Biochemist: An arginine projects from a β-strand of our target, a virulence factor from Francisella tularensis, into a site it shares with a second arginine and a hydrophobic patch. The binder is a nanobody, numbered sequentially along its chain.

The target sequence: GSHMETKGVYLPKYSAELPPTDPSQVRVYNLQYQSDTQGNIGQVRTSTHVSNEKDFQKLCDKNLKEAIKLAAQHGAHEIKYICLYPEGQINELSSVQLRGYAFRD

The starting nanobody: QVQLAETGGGLVQPGGARTLSCAASESVSSFFFMGWYRQAPGKPRELVAEIFYSGKLNYGDSLKGRFTISRDNAANTVNLQMNNLAPEDTALYYCNAAKLGREFNILYWGQGTQVTVSS

Structure prediction before any mutation:
Amino acid sequence: GSHMETKGVYLPKYSAELPPTDPSQVRVYNLQYQSDTQGNIGQVRTSTHVSNEKDFQKLCDKNLKEAIKLAAQHGAHEIKYICLYPEGQINELSSVQLRGYAFRD
Amino acid sequence: QVQLAETGGGLVQPGGARTLSCAASESVSSFFFMGWYRQAPGKPRELVAEIFYSGKLNYGDSLKGRFTISRDNAANTVNLQMNNLAPEDTALYYCNAAKLGREFNILYWGQGTQVTVSS
Repeated sequence: GSHMETKGVYLPKYSAELPPTDPSQVRVYNLQYQSDTQGNIGQVRTSTHVSNEKDFQKLCDKNLKEAIKLAAQHGAHEIKYICLYPEGQINELSSVQLRGYAFRD
Repeated sequence: QVQLAETGGGLVQPGGARTLSCAASESVSSFFFMGWYRQAPGKPRELVAEIFYSGKLNYGDSLKGRFTISRDNAANTVNLQMNNLAPEDTALYYCNAAKLGREFNILYWGQGTQVTVSS
């Protein structure tokens, strides 16, 4: 099988730290039209390079697993996300990206 | 399919101002978001600003309120007003746009426009 590394960062809206939540309890929603996308505590951004794998959904799922973990580490009860796919000629430097918006109840 | 064209780059003196424009081959209001990123030599690409279909804005932390993003529907552009430019702002500035699709959401990038702030 192919080995794909997912990298992620969390972009807090505020400087104060929030207690972590349980990643298994984070509510997860794929963004749909008309959603407000800023989040109330911050954003998560993840990226997974496309190697020989062309199943973009599998790459999106890898991104999502990392994004949920990061959001929970920073106190989220909910993440709304969107996966973004590369356009044009695909090579080893191309990536599937995820934009996540983190919410705390 | 979607084409993005950046204009407005060039050489500018410290303390100066410059407006970058991104023209799109589709209505700029039809994208989930459009935005600007920049990349200086040897550094990772970083967020400058994003504007969402709703009008909500998102700015990168390092800009100190000097940059403003706006959408001009009449001109069909997304513009980045940059004020009080410093050598640290020297970078290749890229426009991007996200289009939501039935099967896949696509992130499009422009070719970039160079902004050079001379000392």

Structural biologist: That arginine is the target's Arg99, its companion is Arg45, and the patch includes Ile82 and Leu84. Every structure and outcome we discuss is a computed prediction, with no experiment behind it. Each design is one edit away from the best so far, which we call the reference.

Biochemist: Should the binder's Phe33 to Tyr, in CDR1, be considered a downgrade from the starting reference?

Structural biologist: Yes, a large predicted downgrade. Phe33 rests against the target's Leu84 and Arg99, and with tyrosine the model finds no convincing way to dock. The ring may fit too snugly to leave room for a hydroxyl.

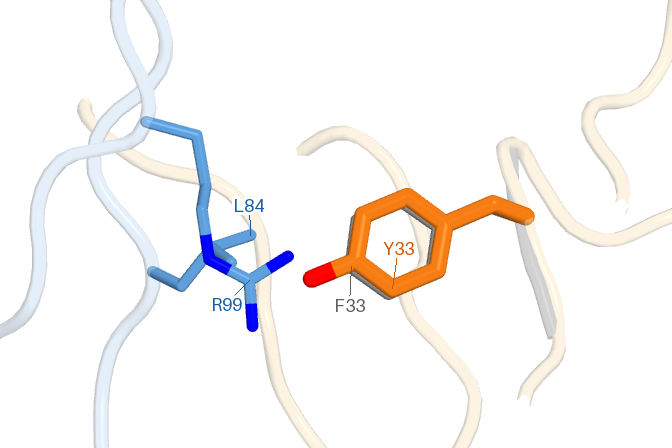
Phe33 to Tyr, laid onto the reference pose near Leu84 and Arg99, with the old side chain gray, the new one orange and target residues blue. In every panel, a dashed line is a polar contact in that particular model; the text counts only contacts that most of the models share.

Biochemist: Does Glu50 to Gln, in CDR2, leave binding unchanged?

Structural biologist: No, predicted binding falls sharply. Glu50 forms salt bridges with the target's Arg45 and Arg99, while the glutamine design has no reliable pose. Glutamine keeps the size and can still hydrogen-bond, so the missing negative charge is the likely cause.

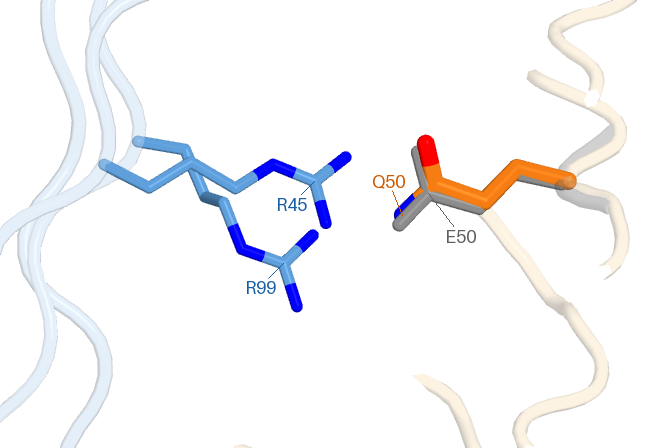
Glu50 to Gln, laid onto the reference pose, with the target's Arg45 and Arg99.

Biochemist: Is Leu107 to Ile, in CDR3, tolerated without loss of affinity?

Structural biologist: No, the model predicts a loss. Leu107 lies against the target's Leu84 and Gln97 and pairs backbone to backbone with Tyr85. The isoleucine complex is uncertain. Branching closer to the main chain may interfere with that close pairing.

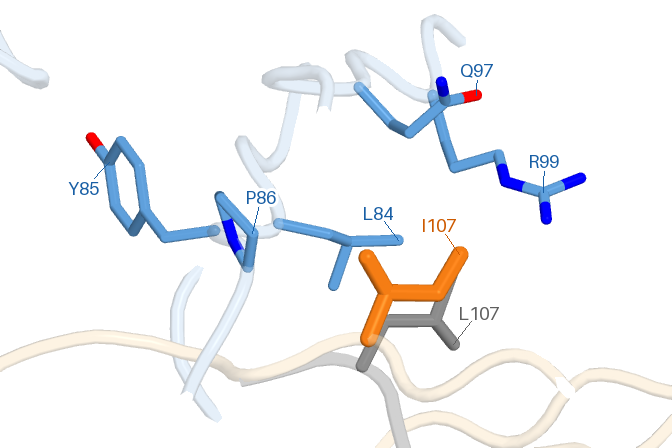
Leu107 to Ile, with the target's Leu84, Tyr85, Pro86, Gln97 and Arg99.

Biochemist: Is Asn105 to Leu, in the same loop, a step down from the reference?

Structural biologist: Yes, a long step down in the predictions. Asn105 sits against the target's Ile82 and Leu84, hydrogen-bonds to the backbone of Cys83, and pairs its own backbone with Tyr85. Leucine yields no trustworthy pose. It might seem suited to those hydrophobic neighbours, but its side chain cannot hydrogen-bond, which probably matters more.

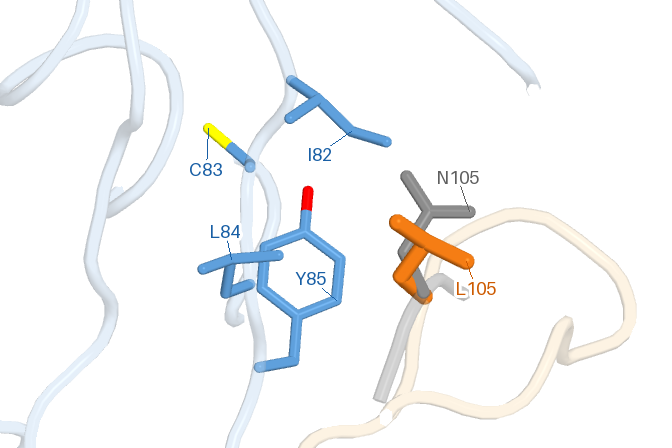
Asn105 to Leu, with the target's Ile82, Cys83, Leu84 and Tyr85.

Biochemist: Does binding stay the same with Tyr108 to His, also in CDR3?

Structural biologist: No, predicted binding goes up. Tyr108 simply leans on the target's Glu87. Histidine keeps that contact and adds a hydrogen bond, presumably because its smaller ring places a donor within reach of the glutamate. This design becomes the reference.

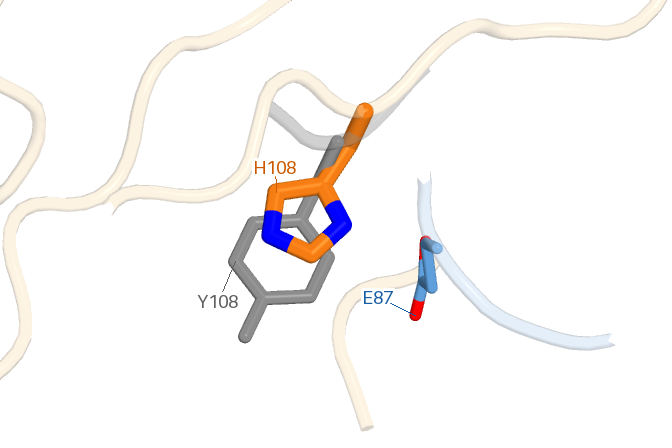
Tyr108 to His, with the target's Glu87.

Biochemist: Can CDR1 take Phe32 to Tyr without losing affinity?

Structural biologist: Yes, and the computed affinity even improves. Phe32 touches the target's Ile82. Tyrosine retains that, adds contact with Gln34 and hydrogen-bonds to the backbone of Ser35. The binder's Tyr53 also settles against the target's Ser35 and Asp36, bonding to the backbone of the latter. The hydroxyl seems to help secure this target loop, and Tyr32 joins His108 in the reference.

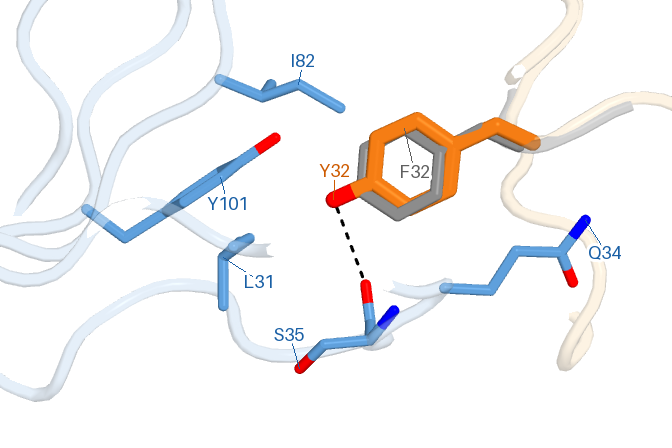
Phe32 to Tyr, with the target's Leu31, Gln34, Ser35, Ile82 and Tyr101.

Biochemist: Would Tyr32 to Ser count as a downgrade?

Structural biologist: Yes, a severe one by prediction. Serine still touches the target's Gln34 but loses Ile82 and the bond to Ser35, and the binder's Tyr53 gives up its new contacts. The binder's Leu100 picks up the target's Tyr33, evidently too little to compensate. A hydroxyl here apparently needs the ring for reach and packing.

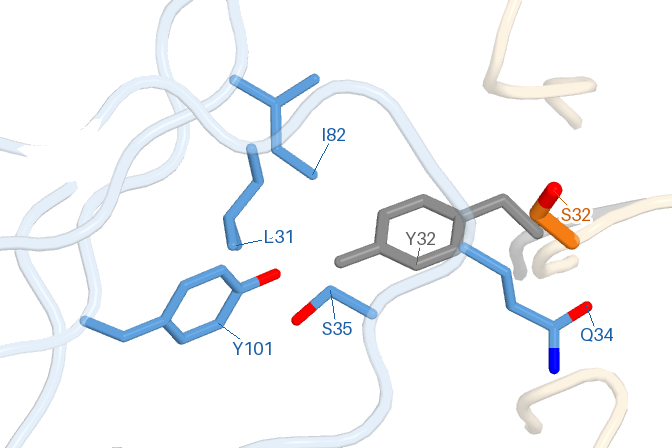
Tyr32 to Ser, with the target's Leu31, Gln34, Ser35, Ile82 and Tyr101.

Biochemist: Does Ile106 to Leu, in CDR3, leave binding where it is?

Structural biologist: No, modelled binding goes down. In the reference Ile106 contacts the target's Tyr85 and Glu87. Leucine does too, and the binder's Gln1 now reaches Glu87, so the contacts do not explain the drop. Isoleucine's β-branching may help keep this stretch extended.

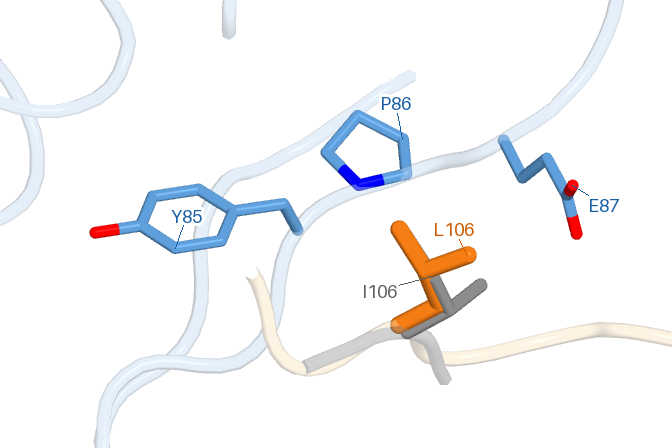
Ile106 to Leu, with the target's Tyr85, Pro86 and Glu87.

Biochemist: Is Ile106 to Asp tolerated?

Structural biologist: No, much of the predicted affinity is lost. The packing on the target's Tyr85 and Glu87 gives way to a complex the model cannot place with confidence. Aspartate removes hydrophobic surface and would bring a negative charge near Glu87, which probably repels it.

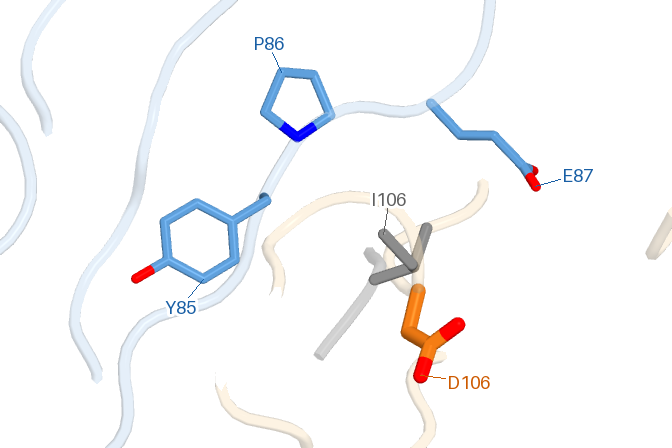
Ile106 to Asp, laid onto the reference pose, with the target's Tyr85, Pro86 and Glu87.

Biochemist: Back in CDR1, does Phe33 to Ile fall below the reference?

Structural biologist: Yes, it is predicted to fall far below, with no dependable pose. Isoleucine is hydrophobic but lacks the flat face that phenylalanine offers the target's Leu84 and Arg99. Together with the tyrosine result, that suggests a space shaped for a plain aromatic ring.

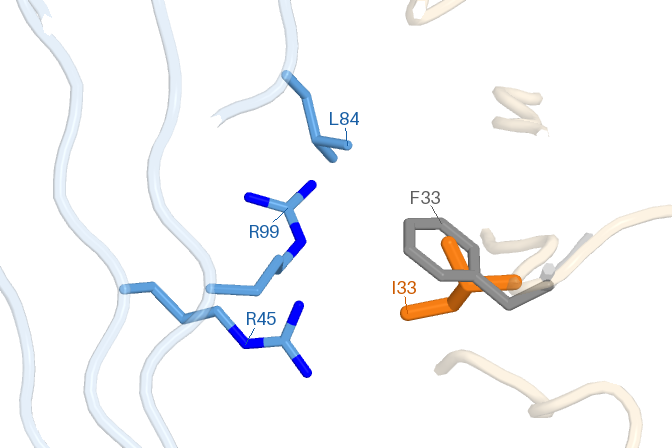
Phe33 to Ile, with the target's Arg45, Leu84 and Arg99.

Biochemist: Is binding unaffected by Ile106 to Lys?

Structural biologist: No, it is expected to weaken. Lysine touches the target's Glu87, as does the binder's Gln1, but no salt bridge appears and the contact with Tyr85 disappears. Opposite charge does less harm than aspartate's like charge, yet isoleucine's shape still seems the better fit.

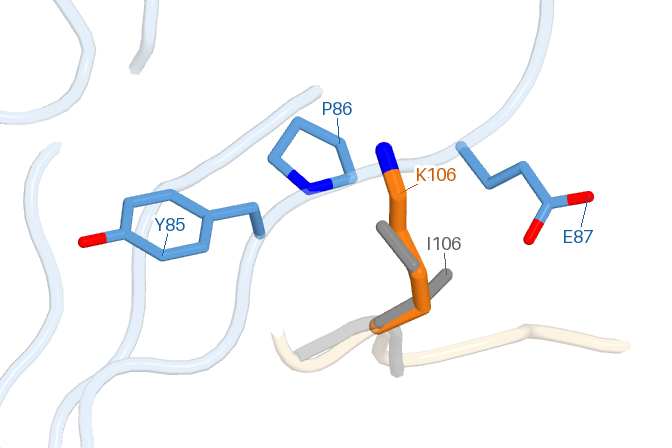
Ile106 to Lys, with the target's Tyr85, Pro86 and Glu87.

Biochemist: Is Asn58 to Leu, in CDR2, accepted without a cost in affinity?

Structural biologist: Yes, with predicted affinity about the same. Asn58 hydrogen-bonds to the target's Gln38 and Gln43, whereas leucine only grazes Gln43 and Arg45. Elsewhere the binder's Phe104 gains contact with the target's Phe56. Either that offsets the loss or those hydrogen bonds contribute little. The reference keeps Asn58.

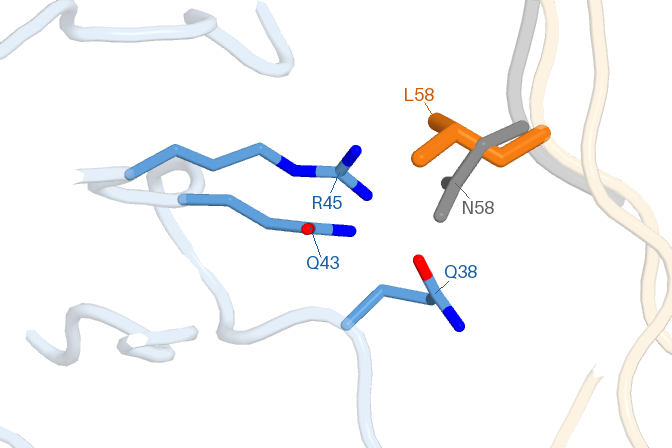
Asn58 to Leu, with the target's Gln38, Gln43 and Arg45.

Biochemist: Should we regard Phe52 to Tyr, also in CDR2, as a downgrade?

Structural biologist: No, as a predicted upgrade. Phe52 lies against the target's Gln38 and Tyr101, and tyrosine makes a hydrogen bond to Tyr101. The added hydroxyl has a polar partner here, which plausibly explains the gain. Tyr52 is carried into the reference.

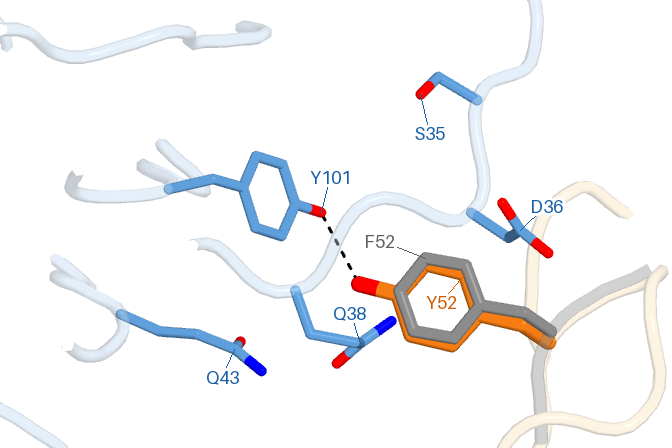
Phe52 to Tyr, with the target's Ser35, Asp36, Gln38, Gln43 and Tyr101.

Biochemist: Does Leu107 to Tyr leave binding unchanged?

Structural biologist: No, computed binding declines. Tyrosine keeps leucine's contacts with the target's Leu84 and Gln97 and the backbone pairing with Tyr85. It also packs against Tyr85, Pro86 and Ser95, and hydrogen-bonds to Ser95. Those richer contacts leave the decline unexplained, though with isoleucine also worse, the position may favor leucine's particular shape.

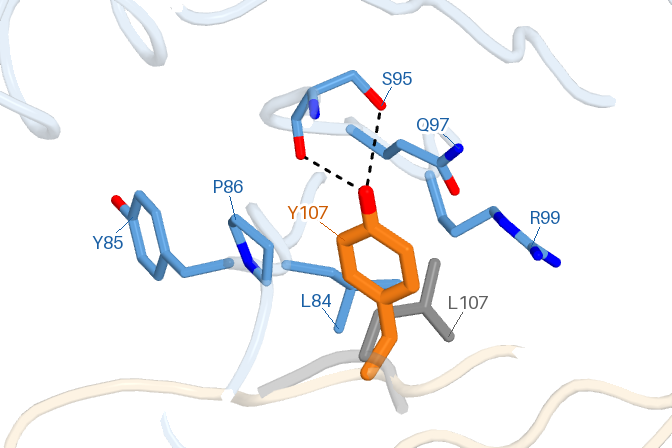
Leu107 to Tyr, with the target's Leu84, Tyr85, Pro86, Ser95, Gln97 and Arg99.

Biochemist: Is Glu50 to Asp tolerated without loss of affinity?

Structural biologist: Yes, and predicted affinity actually rises. Aspartate preserves the salt bridges to the target's Arg45 and Arg99, and the binder's Tyr52 gains a hydrogen bond to Arg99. Meanwhile the binder's Ile106 loses touch with the target's Tyr85, and Leu107 with the target's Leu84. The shorter acid may position Arg99 better while retaining the charge that glutamine lacks. Asp50 enters the reference.

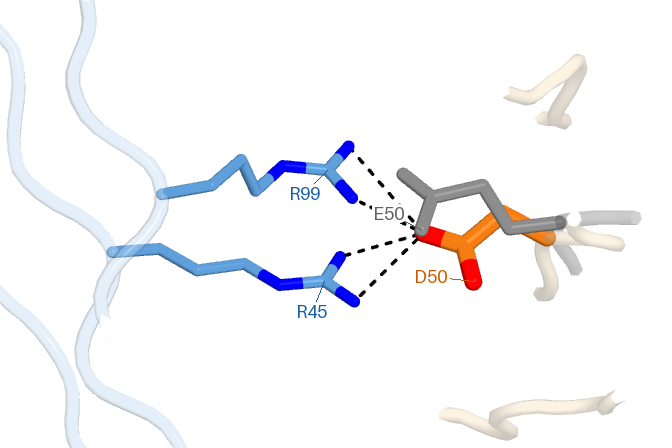
Glu50 to Asp, with the target's Arg45 and Arg99.

Biochemist: Is Asn105 to Asp a downgrade from that reference?

Structural biologist: Yes, a major one in the model, which settles on no credible pose. Aspartate has nearly asparagine's shape, but it cannot donate a side-chain hydrogen bond to the target's Cys83 backbone, and it would put a charge beside Ile82 and Leu84. Leucine lacks that donor too, so the amide looks like the important feature.

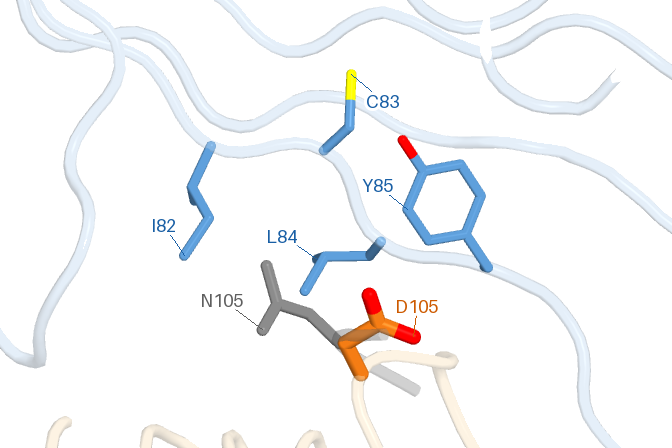
Asn105 to Asp, laid onto the reference pose, with the target's Ile82, Cys83, Leu84 and Tyr85.

Biochemist: Does binding hold steady with Asp50 to Tyr?

Structural biologist: No, predicted binding drops steeply, and the docking becomes unreliable. Aromatic rings can stack on arginines, but tyrosine cannot replace the salt bridges to the target's Arg45 and Arg99, and its bulk may crowd them. As with glutamine, losing the charge appears costly.

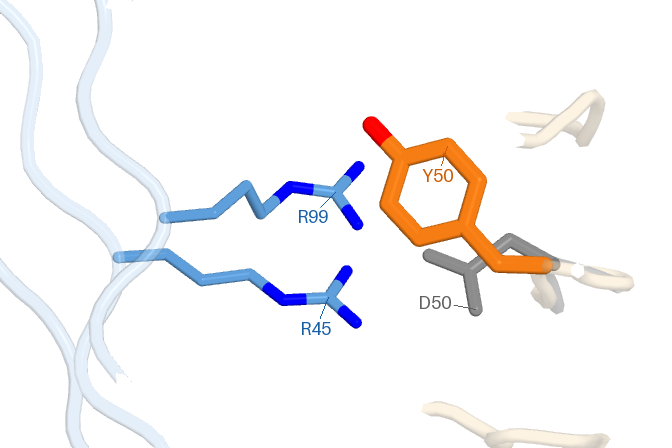
Asp50 to Tyr, laid onto the reference pose, with the target's Arg45 and Arg99.

Biochemist: Can the binder take Tyr52 to Lys and keep its affinity?

Structural biologist: No, the expected loss is large. Tyr52 now rests on the target's Gln38 and Tyr101 and hydrogen-bonds to Arg99 and Tyr101. The lysine design has no well-defined pose. It removes the ring and would place a positive charge near Arg99, and both probably hurt.

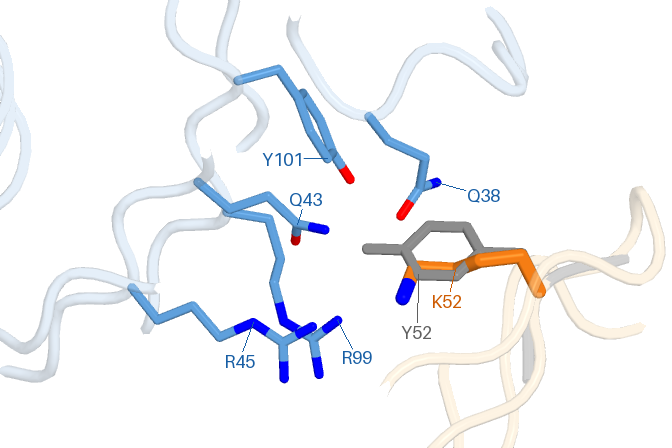
Tyr52 to Lys, laid onto the reference pose, with the target's Gln38, Gln43, Arg45, Arg99 and Tyr101.

Biochemist: Which design comes out best overall?

Structural biologist: The one combining Tyr108 to His, Phe32 to Tyr, Phe52 to Tyr and Glu50 to Asp. It is predicted to bind far better than the start, with a confidently modelled interface.

Its sequence: QVQLAETGGGLVQPGGARTLSCAASESVSSFYFMGWYRQAPGKPRELVADIYYSGKLNYGDSLKGRFTISRDNAANTVNLQMNNLAPEDTALYYCNAAKLGREFNILHWGQGTQVTVSS

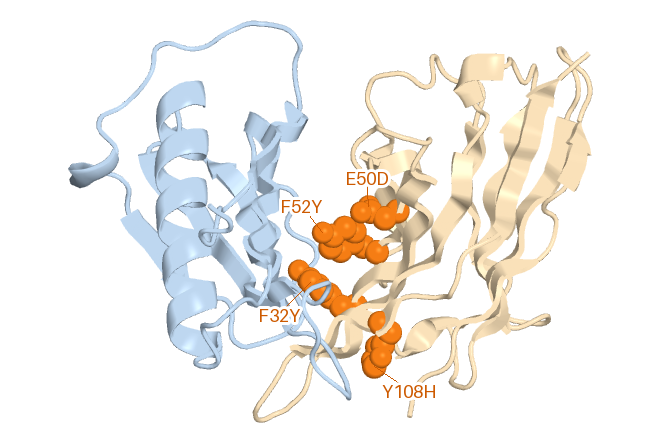
The whole final complex, with the target pale blue, the binder pale orange and the side chains that differ from the start as orange spheres.

Biochemist: So what does this target want from a binder?

Structural biologist: The predictions favor an acid at binder position 50, preferably aspartate, facing the target's Arg45 and Arg99. The framework's Tyr37 also bonds to those arginines, though no edit probes it. Position 33 does best with phenylalanine against the target's Leu84 and Arg99.

Along the target strand from Ile82 to Tyr85, they favor a CDR3 that pairs backbone to backbone, with Asn105 supplying an amide, and isoleucine at 106 and leucine at 107 supplying the shape.

They also favor rings that can hydrogen-bond where a partner is within reach: binder Tyr32 with the target's Ser35 backbone and, in the final complex, Tyr101; binder Tyr52 with the target's Arg99 and Tyr101; and binder His108 with the target's Glu87. Position 58 looks more forgiving.

The things to avoid, by these predictions, are a neutral residue at 50, lysine at 52, an acid at 105 or 106, leucine in place of the amide at 105, and a small side chain at 32. Even conservative swaps at 33, 106 and 107 are disfavored, and added contacts alone do not promise better predicted binding.